Mutating an antibody against RstA

RstA is a DNA-binding transcriptional regulator from Enterobacteriaceae, and the sequence used here may represent a single domain of it. The site in question combined helical surface with a stretch of strand and its neighboring loops, offering a mix of small side chains, charged groups and exposed backbone.

Target sequence: MNTIVFVEDDAEVGSLIAAYLAKHDMQVTVEPRGDQAEETILRENPDLVLLDIMLPGKDGMTICRDLRAKWSGPIVLLTSPR

The starting antibody Fv, with its heavy and light variable domains: VH: QVQLKESGPGLVAPSQSLSITCTVSGFSLTSYQVNWVRQPPGKGLEWLGMIYANGDTAYNSALKSRLSISKDNSKSQVFLKMNSLHTDDTARYYCARLFSERLDYWGQGTTLTVSS VL: DIQMTQSPASLSASVGETVTITCRASGNIEALLAWYQQKQGKSPQLLVYYASVLEDGVPSRFSGSGSGTQYSLKINSLQPEDFGSYYCQHYSGSPATFGGGTKLEIK

In silico complex, binder last:
Amino acid sequence: MNTIVFVEDDAEVGSLIAAYLAKHDMQVTVEPRGDQAEETILRENPDLVLLDIMLPGKDGMTICRDLRAKWSGPIVLLTSPR
Amino acid sequence: QVQLKESGPGLVAPSQSLSITCTVSGFSLTSYQVNWVRQPPGKGLEWLGMIYANGDTAYNSALKSRLSISKDNSKSQVFLKMNSLHTDDTARYYCARLFSERLDYWGQGTTLTVSS
Amino acid sequence: DIQMTQSPASLSASVGETVTITCRASGNIEALLAWYQQKQGKSPQLLVYYASVLEDGVPSRFSGSGSGTQYSLKINSLQPEDFGSYYCQHYSGSPATFGGGTKLEIK
Repeated sequence: MNTIVFVEDDAEVGSLIAAYLAKHDMQVTVEPRGDQAEETILRENPDLVLLDIMLPGKDGMTICRDLRAKWSGPIVLLTSPR
Repeated sequence: QVQLKESGPGLVAPSQSLSITCTVSGFSLTSYQVNWVRQPPGKGLEWLGMIYANGDTAYNSALKSRLSISKDNSKSQVFLKMNSLHTDDTARYYCARLFSERLDYWGQGTTLTVSS
Repeated sequence: DIQMTQSPASLSASVGETVTITCRASGNIEALLAWYQQKQGKSPQLLVYYASVLEDGVPSRFSGSGSGTQYSLKINSLQPEDFGSYYCQHYSGSPATFGGGTKLEIK
């Protein structure tokens, strides 16, 4: 598993986790905009999507549901309250 | 060791076409994206385009009508083609590996001069 | 497309001084920004990614910061090997965009 799209709107959380994953030889693309998530995932065609459920204005479950109509790769939903 | 090396014609006449080859080693083109960047003499870096691991491409919108990027995974080669050359296309041309949203390894570059 | 405005275009400084180079994006780039150093006649080399993460092997006198549309590269206690050109790059999917560059010269 070598490529990841990480959907996360918090720049500090996104960059911290992306840097950690990159130091463990994972290729990470951070998508901070929920309204761009589907386009980015289809373009990058990653091995794994990490998707924060707690996106402002966009429901991560809605993104996951809409994506499933067009893309079949694994999605891990992140549910970390702050 | 990750390495990239550009090779090209050096000198080309206006209106002709350019073909530059980037030969890579130490990584697989099926796992990493490669970007093309150029630098005119004494000027800054200009992104030209890229090829994704899956073979999809993206281009600088100002240049995309003249650019084509392709690759041969089995030969570890990425190709840049540019048509209808102008003297303004005189530059050093680089290929670089994308890893987690940064260009972590660059080739040494190859100079193209467009002159009659 | 996001445009990157880098300043200053050129800068003269003495060894031992501290300098700051800035990039402003035309829209929020969410810290998806890298900094590169290019010495005369050489290829660019990565210094910083994700706005503030130092690439392995880069001296700790380099640091990146910023958020939203405003980003900076700071070089503490300049050394002779630090003179050259510096570029920021925004990468948020495609296309990638470079800043115009900053030429750092010895005074």

Numbering runs sequentially along each chain and follows no antibody scheme. All structures and binding effects here, however plausible, were computed and not measured.

At the start, heavy CDR-H3 lay along target D25 to V30, while heavy Q33 and Y52 met target E44. The light chain covered the target helix from S15 to K23 and reached target V30 and P32. A script chose the mutations, and each variant was built on, and compared with, the best design so far.

1. Heavy F99Y added a hydroxyl to a CDR-H3 ring that rested against target A22, D25, M26 and Q27. The prediction was that it may make the antibody a less potent binder. No reliable pose emerged, so the tyrosine's contacts were unknown. Perhaps the ring sat too snugly to accommodate an extra polar atom.

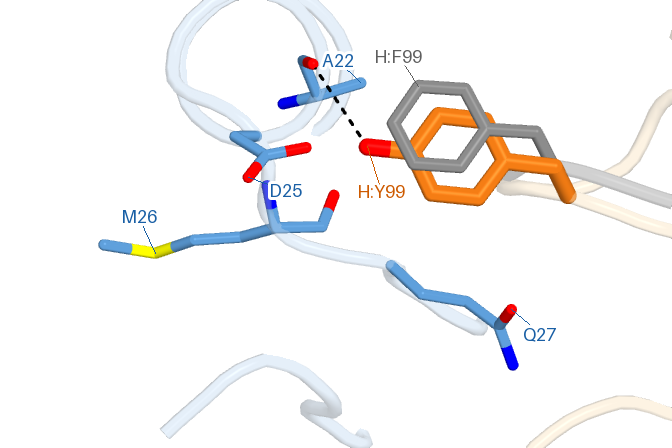
Heavy F99Y beside target A22, D25, M26 and Q27, with the old side chain gray, the new one orange and target residues blue, as in all the close-ups. Each close-up shows one of several predicted models, with close polar atoms joined by dashes; the text goes by what most predictions agree on, which may be fewer bonds.

2. Heavy S100D came together with light Y50R/S94P. Heavy S100 hydrogen-bonded to the backbone of target M26 and V28, light Y50 lay against target S15, A18, A19 and V30, and light S94 grazed target R43. In the model, the combination seemed highly unfavorable to binding, and the antibody had no dependable placement. Putting charges into two close-fitting positions could have been costly, but no single mutation could be blamed.

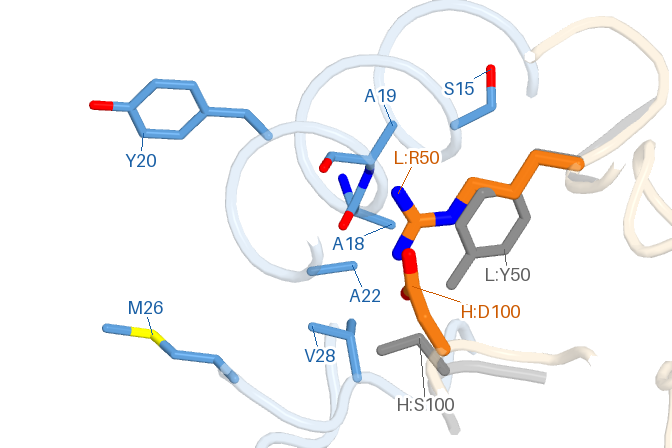
Heavy S100D and light Y50R, laid onto the earlier design's pose, with target S15, A18, A19, Y20, A22, M26 and V28.

3. Light Y50L changed only the CDR-L2 tyrosine that covered target S15, A18, A19 and V30. When modeled, it appeared to impair binding. The pose was too uncertain to read contacts from. Small helix residues make a fairly flat surface, which a broad ring probably covered better than a shorter, branched leucine could.

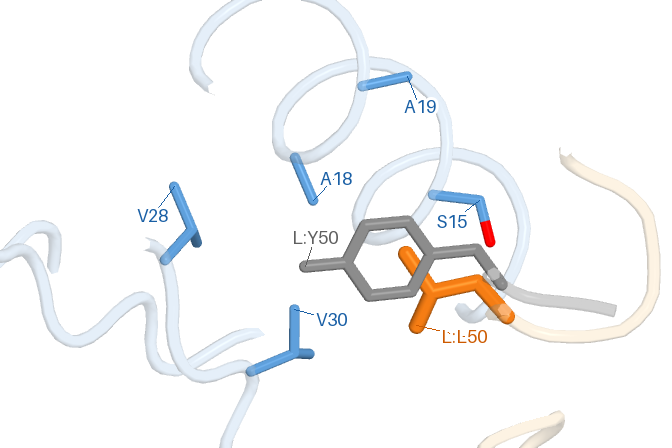
Light Y50L with target S15, A18, A19, V28 and V30.

4. Heavy Y32F was combined with light Y49K/S94A. All three original residues were marginal contacts: heavy Y32 brushed target Q27, light Y49 in the framework brushed target A19 and K23, and light S94 brushed target R43. Their predicted effect was to weaken binding greatly, leaving no trustworthy pose. Such faint contacts did not explain so large a loss. A lysine near target K23 might have been repelled, though it was never tested alone.

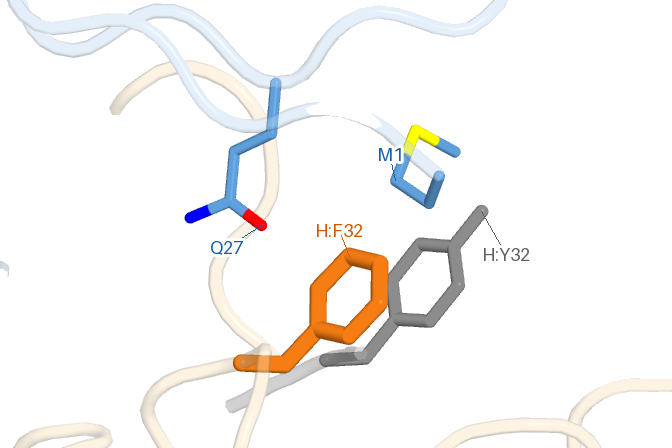
Heavy Y32F with target M1 and Q27.

5. Heavy S100T added a methyl group to the serine that bonded to the backbone of target M26 and V28. The predicted call was essentially no change in binding. Threonine kept those bonds, added a backbone hydrogen bond to target Q27, and nestled against target A18, A22 and V28. Elsewhere, light Y50 gained target G14, but heavy E101 lost its packing on target T29 and light L32 lost target V30. The hydroxyl apparently still did its job while the other changes canceled out, and serine stayed.

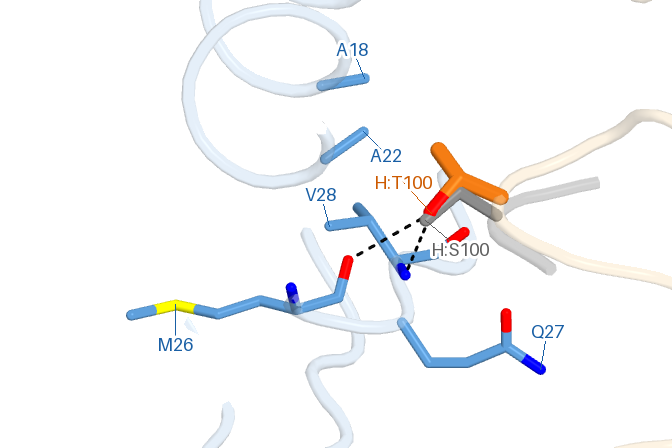
Heavy S100T with target A18, A22, M26, Q27 and V28.

6. Heavy A53R put a long, positive side chain in CDR-H2, where alanine had made no lasting contact with the target. The model suggested that it may make the antibody a more potent binder. The arginine formed a salt bridge with target E44, hydrogen-bonded to that residue's backbone and leaned on target T3. Heavy S31 also gained a backbone hydrogen bond to target Q27, while heavy F99 lost target A22. Reaching an acidic residue from an idle position was the likely benefit, and the mutation was carried forward.

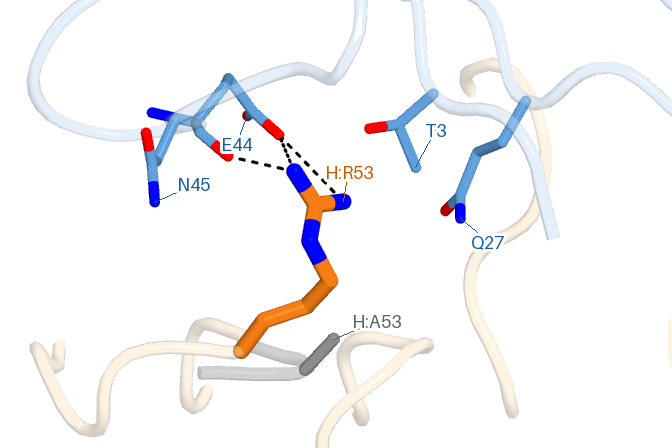
Heavy A53R with target T3, Q27, E44 and N45.

7. Light Y50M offered a flexible side chain in place of the tyrosine, which at this stage covered target S15, A18, A19 and V30 and hydrogen-bonded to the backbone of target V28. It seemed unfavorable to predicted binding. Methionine held on to target S15 and A18 but lost the rest. As with leucine, being hydrophobic was apparently not enough without the tyrosine's breadth or hydroxyl.

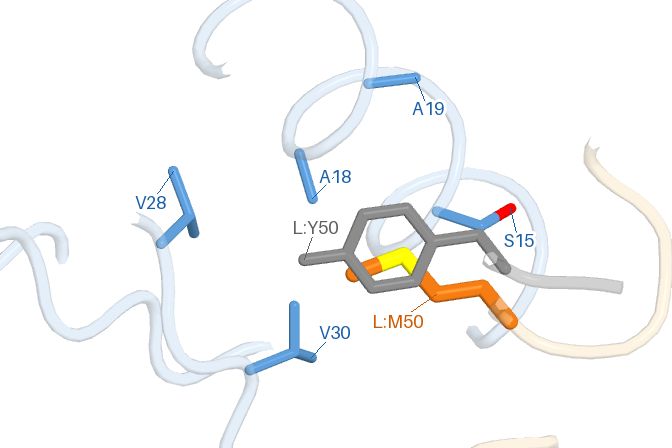
Light Y50M with target S15, A18, A19, V28 and V30.

8. Light E30Y replaced a CDR-L1 glutamate that lay against target P32. As modeled, it appeared to enhance binding greatly, and it became part of the best design so far. The tyrosine touched the same proline and found no new partner, so the contacts alone did not account for the gain. Aromatic rings often stack well on proline, however, and a better fit of that kind was a reasonable guess.

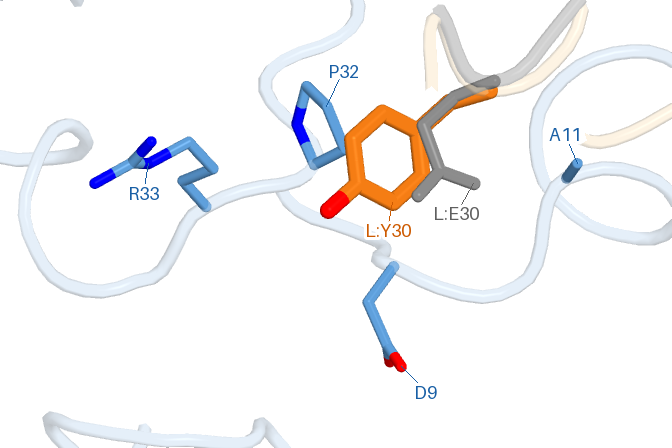
Light E30Y with target D9, A11, P32 and R33.

9. Heavy E101Q arrived with light A31N/G93S. Heavy E101 sat against target T29 and V30 and hydrogen-bonded to the V30 backbone, light A31 only skimmed target A11, and light G93 had no stable contact. What the trio did to computed binding was strengthen it. Glutamine preserved the glutamate's contacts, asparagine settled onto target A11, and serine stayed clear of the target. Removing a charge beside the strand or filling space by the helix may have helped, but the credit could not be divided. All three were kept.

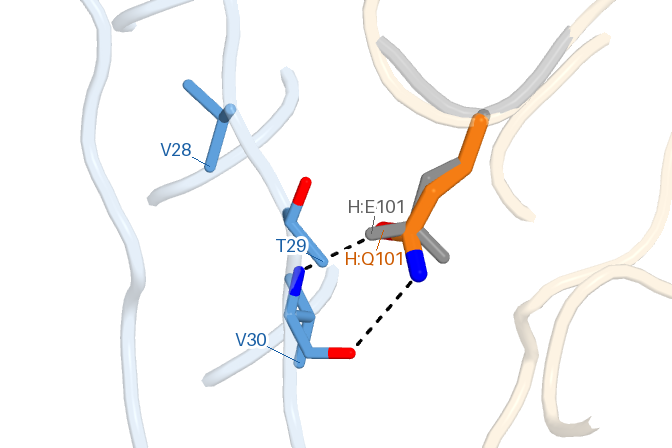
Heavy E101Q with target V28, T29 and V30.

10. Light Y91H exchanged one ring for another at a CDR-L3 position with no regular target contact. The prediction was that it did little or nothing to binding. Histidine did not engage the target either, which probably explained the indifference, and the tyrosine was retained.

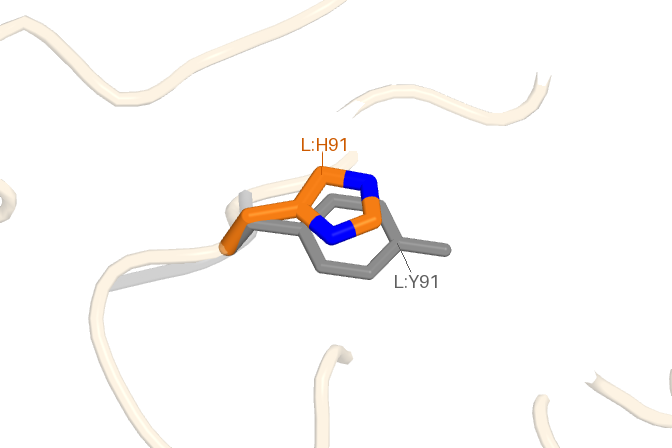
Light Y91H, with no target residue close enough to draw.

11. Heavy Q33N shortened the CDR-H1 amide that hydrogen-bonded to target E44. By the computed result, it may leave the antibody about equally potent. Asparagine made the same bond, while heavy Y32 picked up target Q27 and heavy T57 gained a backbone hydrogen bond to target R43. Either amide seemed able to serve, and the extra contacts brought no clear advantage, so glutamine remained.

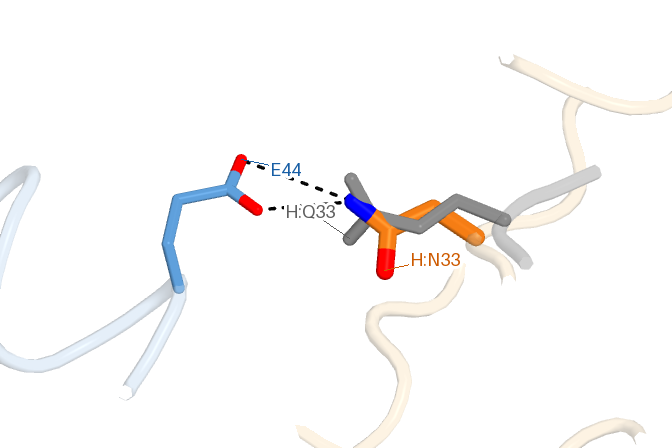
Heavy Q33N with target E44.

12. Heavy A58S added a hydroxyl to a CDR-H2 residue that stood apart from the target. It seemed inconsequential for modeled binding and was not adopted. Serine found no target partner, presumably because so small a change could not close the distance.

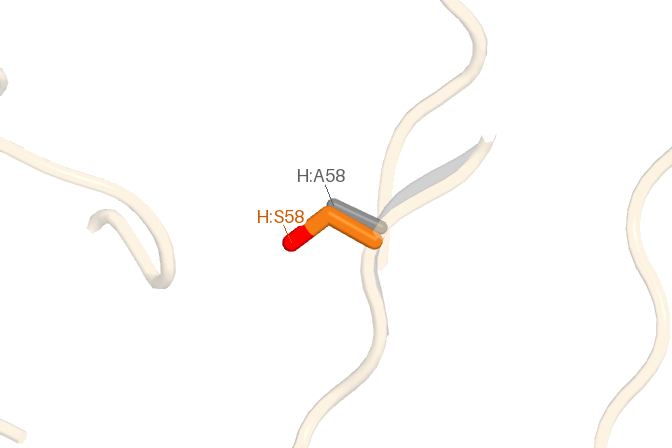
Heavy A58S, with no target residue near enough to show.

13. Heavy R102M removed a positive charge from CDR-H3, where arginine only just reached target A22. In the model, it appeared to leave binding largely unaffected. Methionine made no sustained contact. Heavy F99 regained target A22 and heavy Y32 met target Q27, while heavy Q101 lost its packing on target V30. The arginine probably contributed little directly, but with nothing gained it stayed.

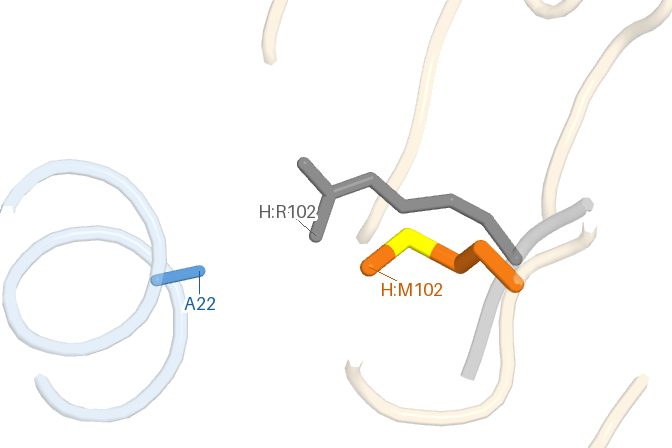
Heavy R102M with target A22.

14. Light Y50R, this time alone, replaced the ring then lying on target S15, A18 and A19. Its computed effect was to weaken binding. Arginine reached target S15 and A18 but not A19. Although heavy T57 gained a backbone hydrogen bond to target R43, heavy F99 lost target D25 and M26, and heavy S100 lost its bond to the M26 backbone. Leucine, methionine and arginine had now all fallen short, suggesting that this uncharged patch suited tyrosine's flat shape.

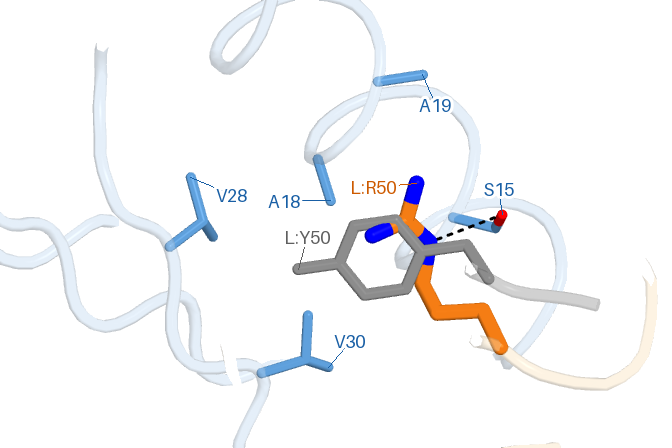
Light Y50R with target S15, A18, A19, V28 and V30.

15. Light Y30A/N31L/V53L altered three residues that rested on target P32, A11 and A19, respectively. The predicted call was sharply reduced binding. Light A30 still touched target P32 and light L31 reached target A11 and E12, but light L53 only grazed target S15 and A19. Heavy F99 and S100 lost the same contacts as in the previous variant, while heavy Y32 gained target Q27. Losing the ring over the proline was a plausible cause, though either leucine could have contributed.

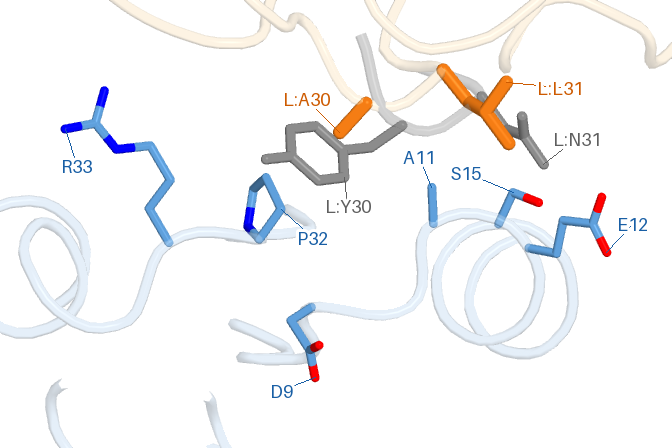
Light N31L and Y30A with target D9, A11, E12, S15, P32 and R33.

16. Light E55D shortened an acidic CDR-L2 residue that had no persistent contact with the target. The prediction was that it may leave the antibody about as potent as before. Aspartate kept the charge and likewise stayed off the target, so there was probably little to gain or lose. Glutamate was kept.

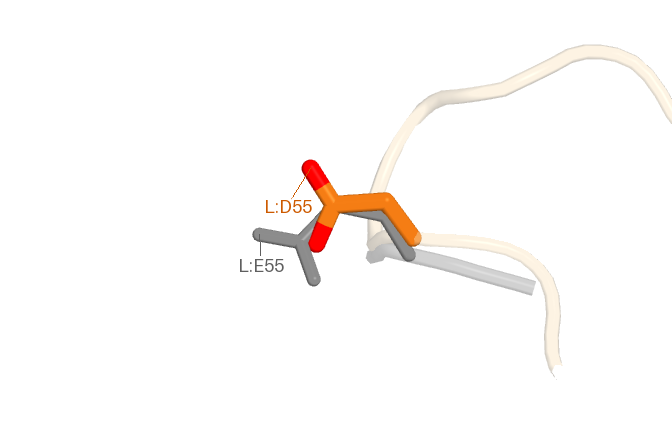
Light E55D, with no target residue within drawing range.

17. Heavy Y32W enlarged a CDR-H1 ring that by then leaned on target M1. It seemed to make little difference to predicted binding. Tryptophan lay against target Q27 instead, while heavy F99 lost target D25 and M26 and light V53 lost target A19. The larger ring may have compensated for those losses, but it gave no net benefit and was left out.

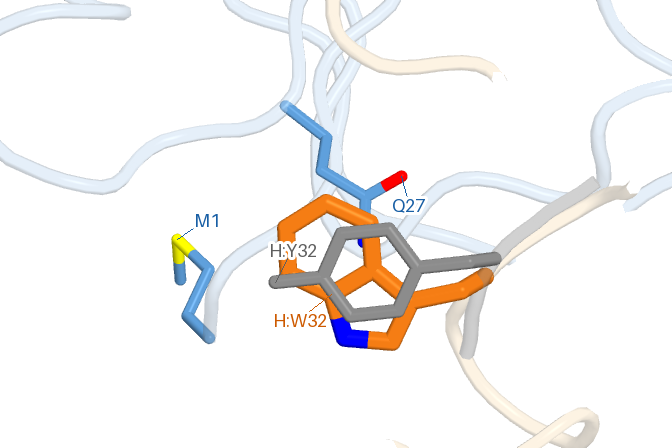
Heavy Y32W with target M1 and Q27.

18. Light Y30I put a branched aliphatic side chain in place of the ring on target P32. When modeled, it appeared to impair binding severely. Isoleucine nevertheless touched both target P32 and A11. Light Y50 regained its bond to the target V28 backbone, and heavy N54 and D56 packed against target R43, although heavy N54 lost its bond to that residue's backbone. The contacts did not explain the size of the drop. Since glutamate and isoleucine both trailed tyrosine by far, the ring itself probably mattered more than simply removing the charge.

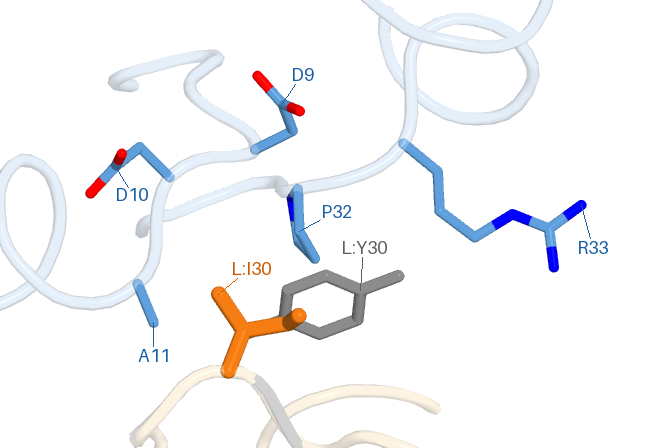
Light Y30I with target D9, D10, A11, P32 and R33.

The best design overall was variant 9, carrying heavy A53R/E101Q and light E30Y/A31N/G93S. It was predicted to bind far better than the starting antibody, and its interface was modeled with confidence.

Final sequence: VH: QVQLKESGPGLVAPSQSLSITCTVSGFSLTSYQVNWVRQPPGKGLEWLGMIYRNGDTAYNSALKSRLSISKDNSKSQVFLKMNSLHTDDTARYYCARLFSQRLDYWGQGTTLTVSS VL: DIQMTQSPASLSASVGETVTITCRASGNIYNLLAWYQQKQGKSPQLLVYYASVLEDGVPSRFSGSGSGTQYSLKINSLQPEDFGSYYCQHYSSSPATFGGGTKLEIK

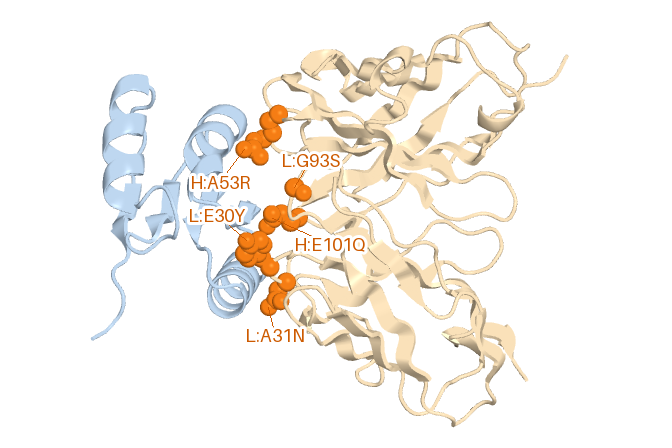
The whole final complex, with the target pale blue, the antibody pale orange and side chains that differ from the start as orange spheres.

For this face of RstA, the predictions favored aromatic rings in three places: tyrosine at light 30 over target P32, tyrosine at light 50 across target S15, A18 and A19, and phenylalanine at heavy 99 beside target M1 and D25 to Q27. Along the target strand, they favored side chains that could bond to backbone, with a small hydroxyl at heavy 100 and glutamine at heavy 101. That glutamine was supported only as part of a group with light N31 and S93.

Around target E44, the models preferred arginine at heavy 53 and accepted either amide at heavy 33, while heavy Y52 and N54 held target R43. Light L32 on target V30 and P32, light V53 on target A19, and the salt bridge from light D56 to target K23 rounded out the interface, though none was tested alone.

The predictions argued against the nonaromatic replacements tried at light 30 and 50, and against adding a hydroxyl to heavy F99. Single mutations at positions that made little or no contact changed little unless the new side chain reached a partner, as heavy R53 did. Above all, they favored matching each side chain's shape and chemistry to its patch of target, since merely touching more residues did not reliably improve predicted binding.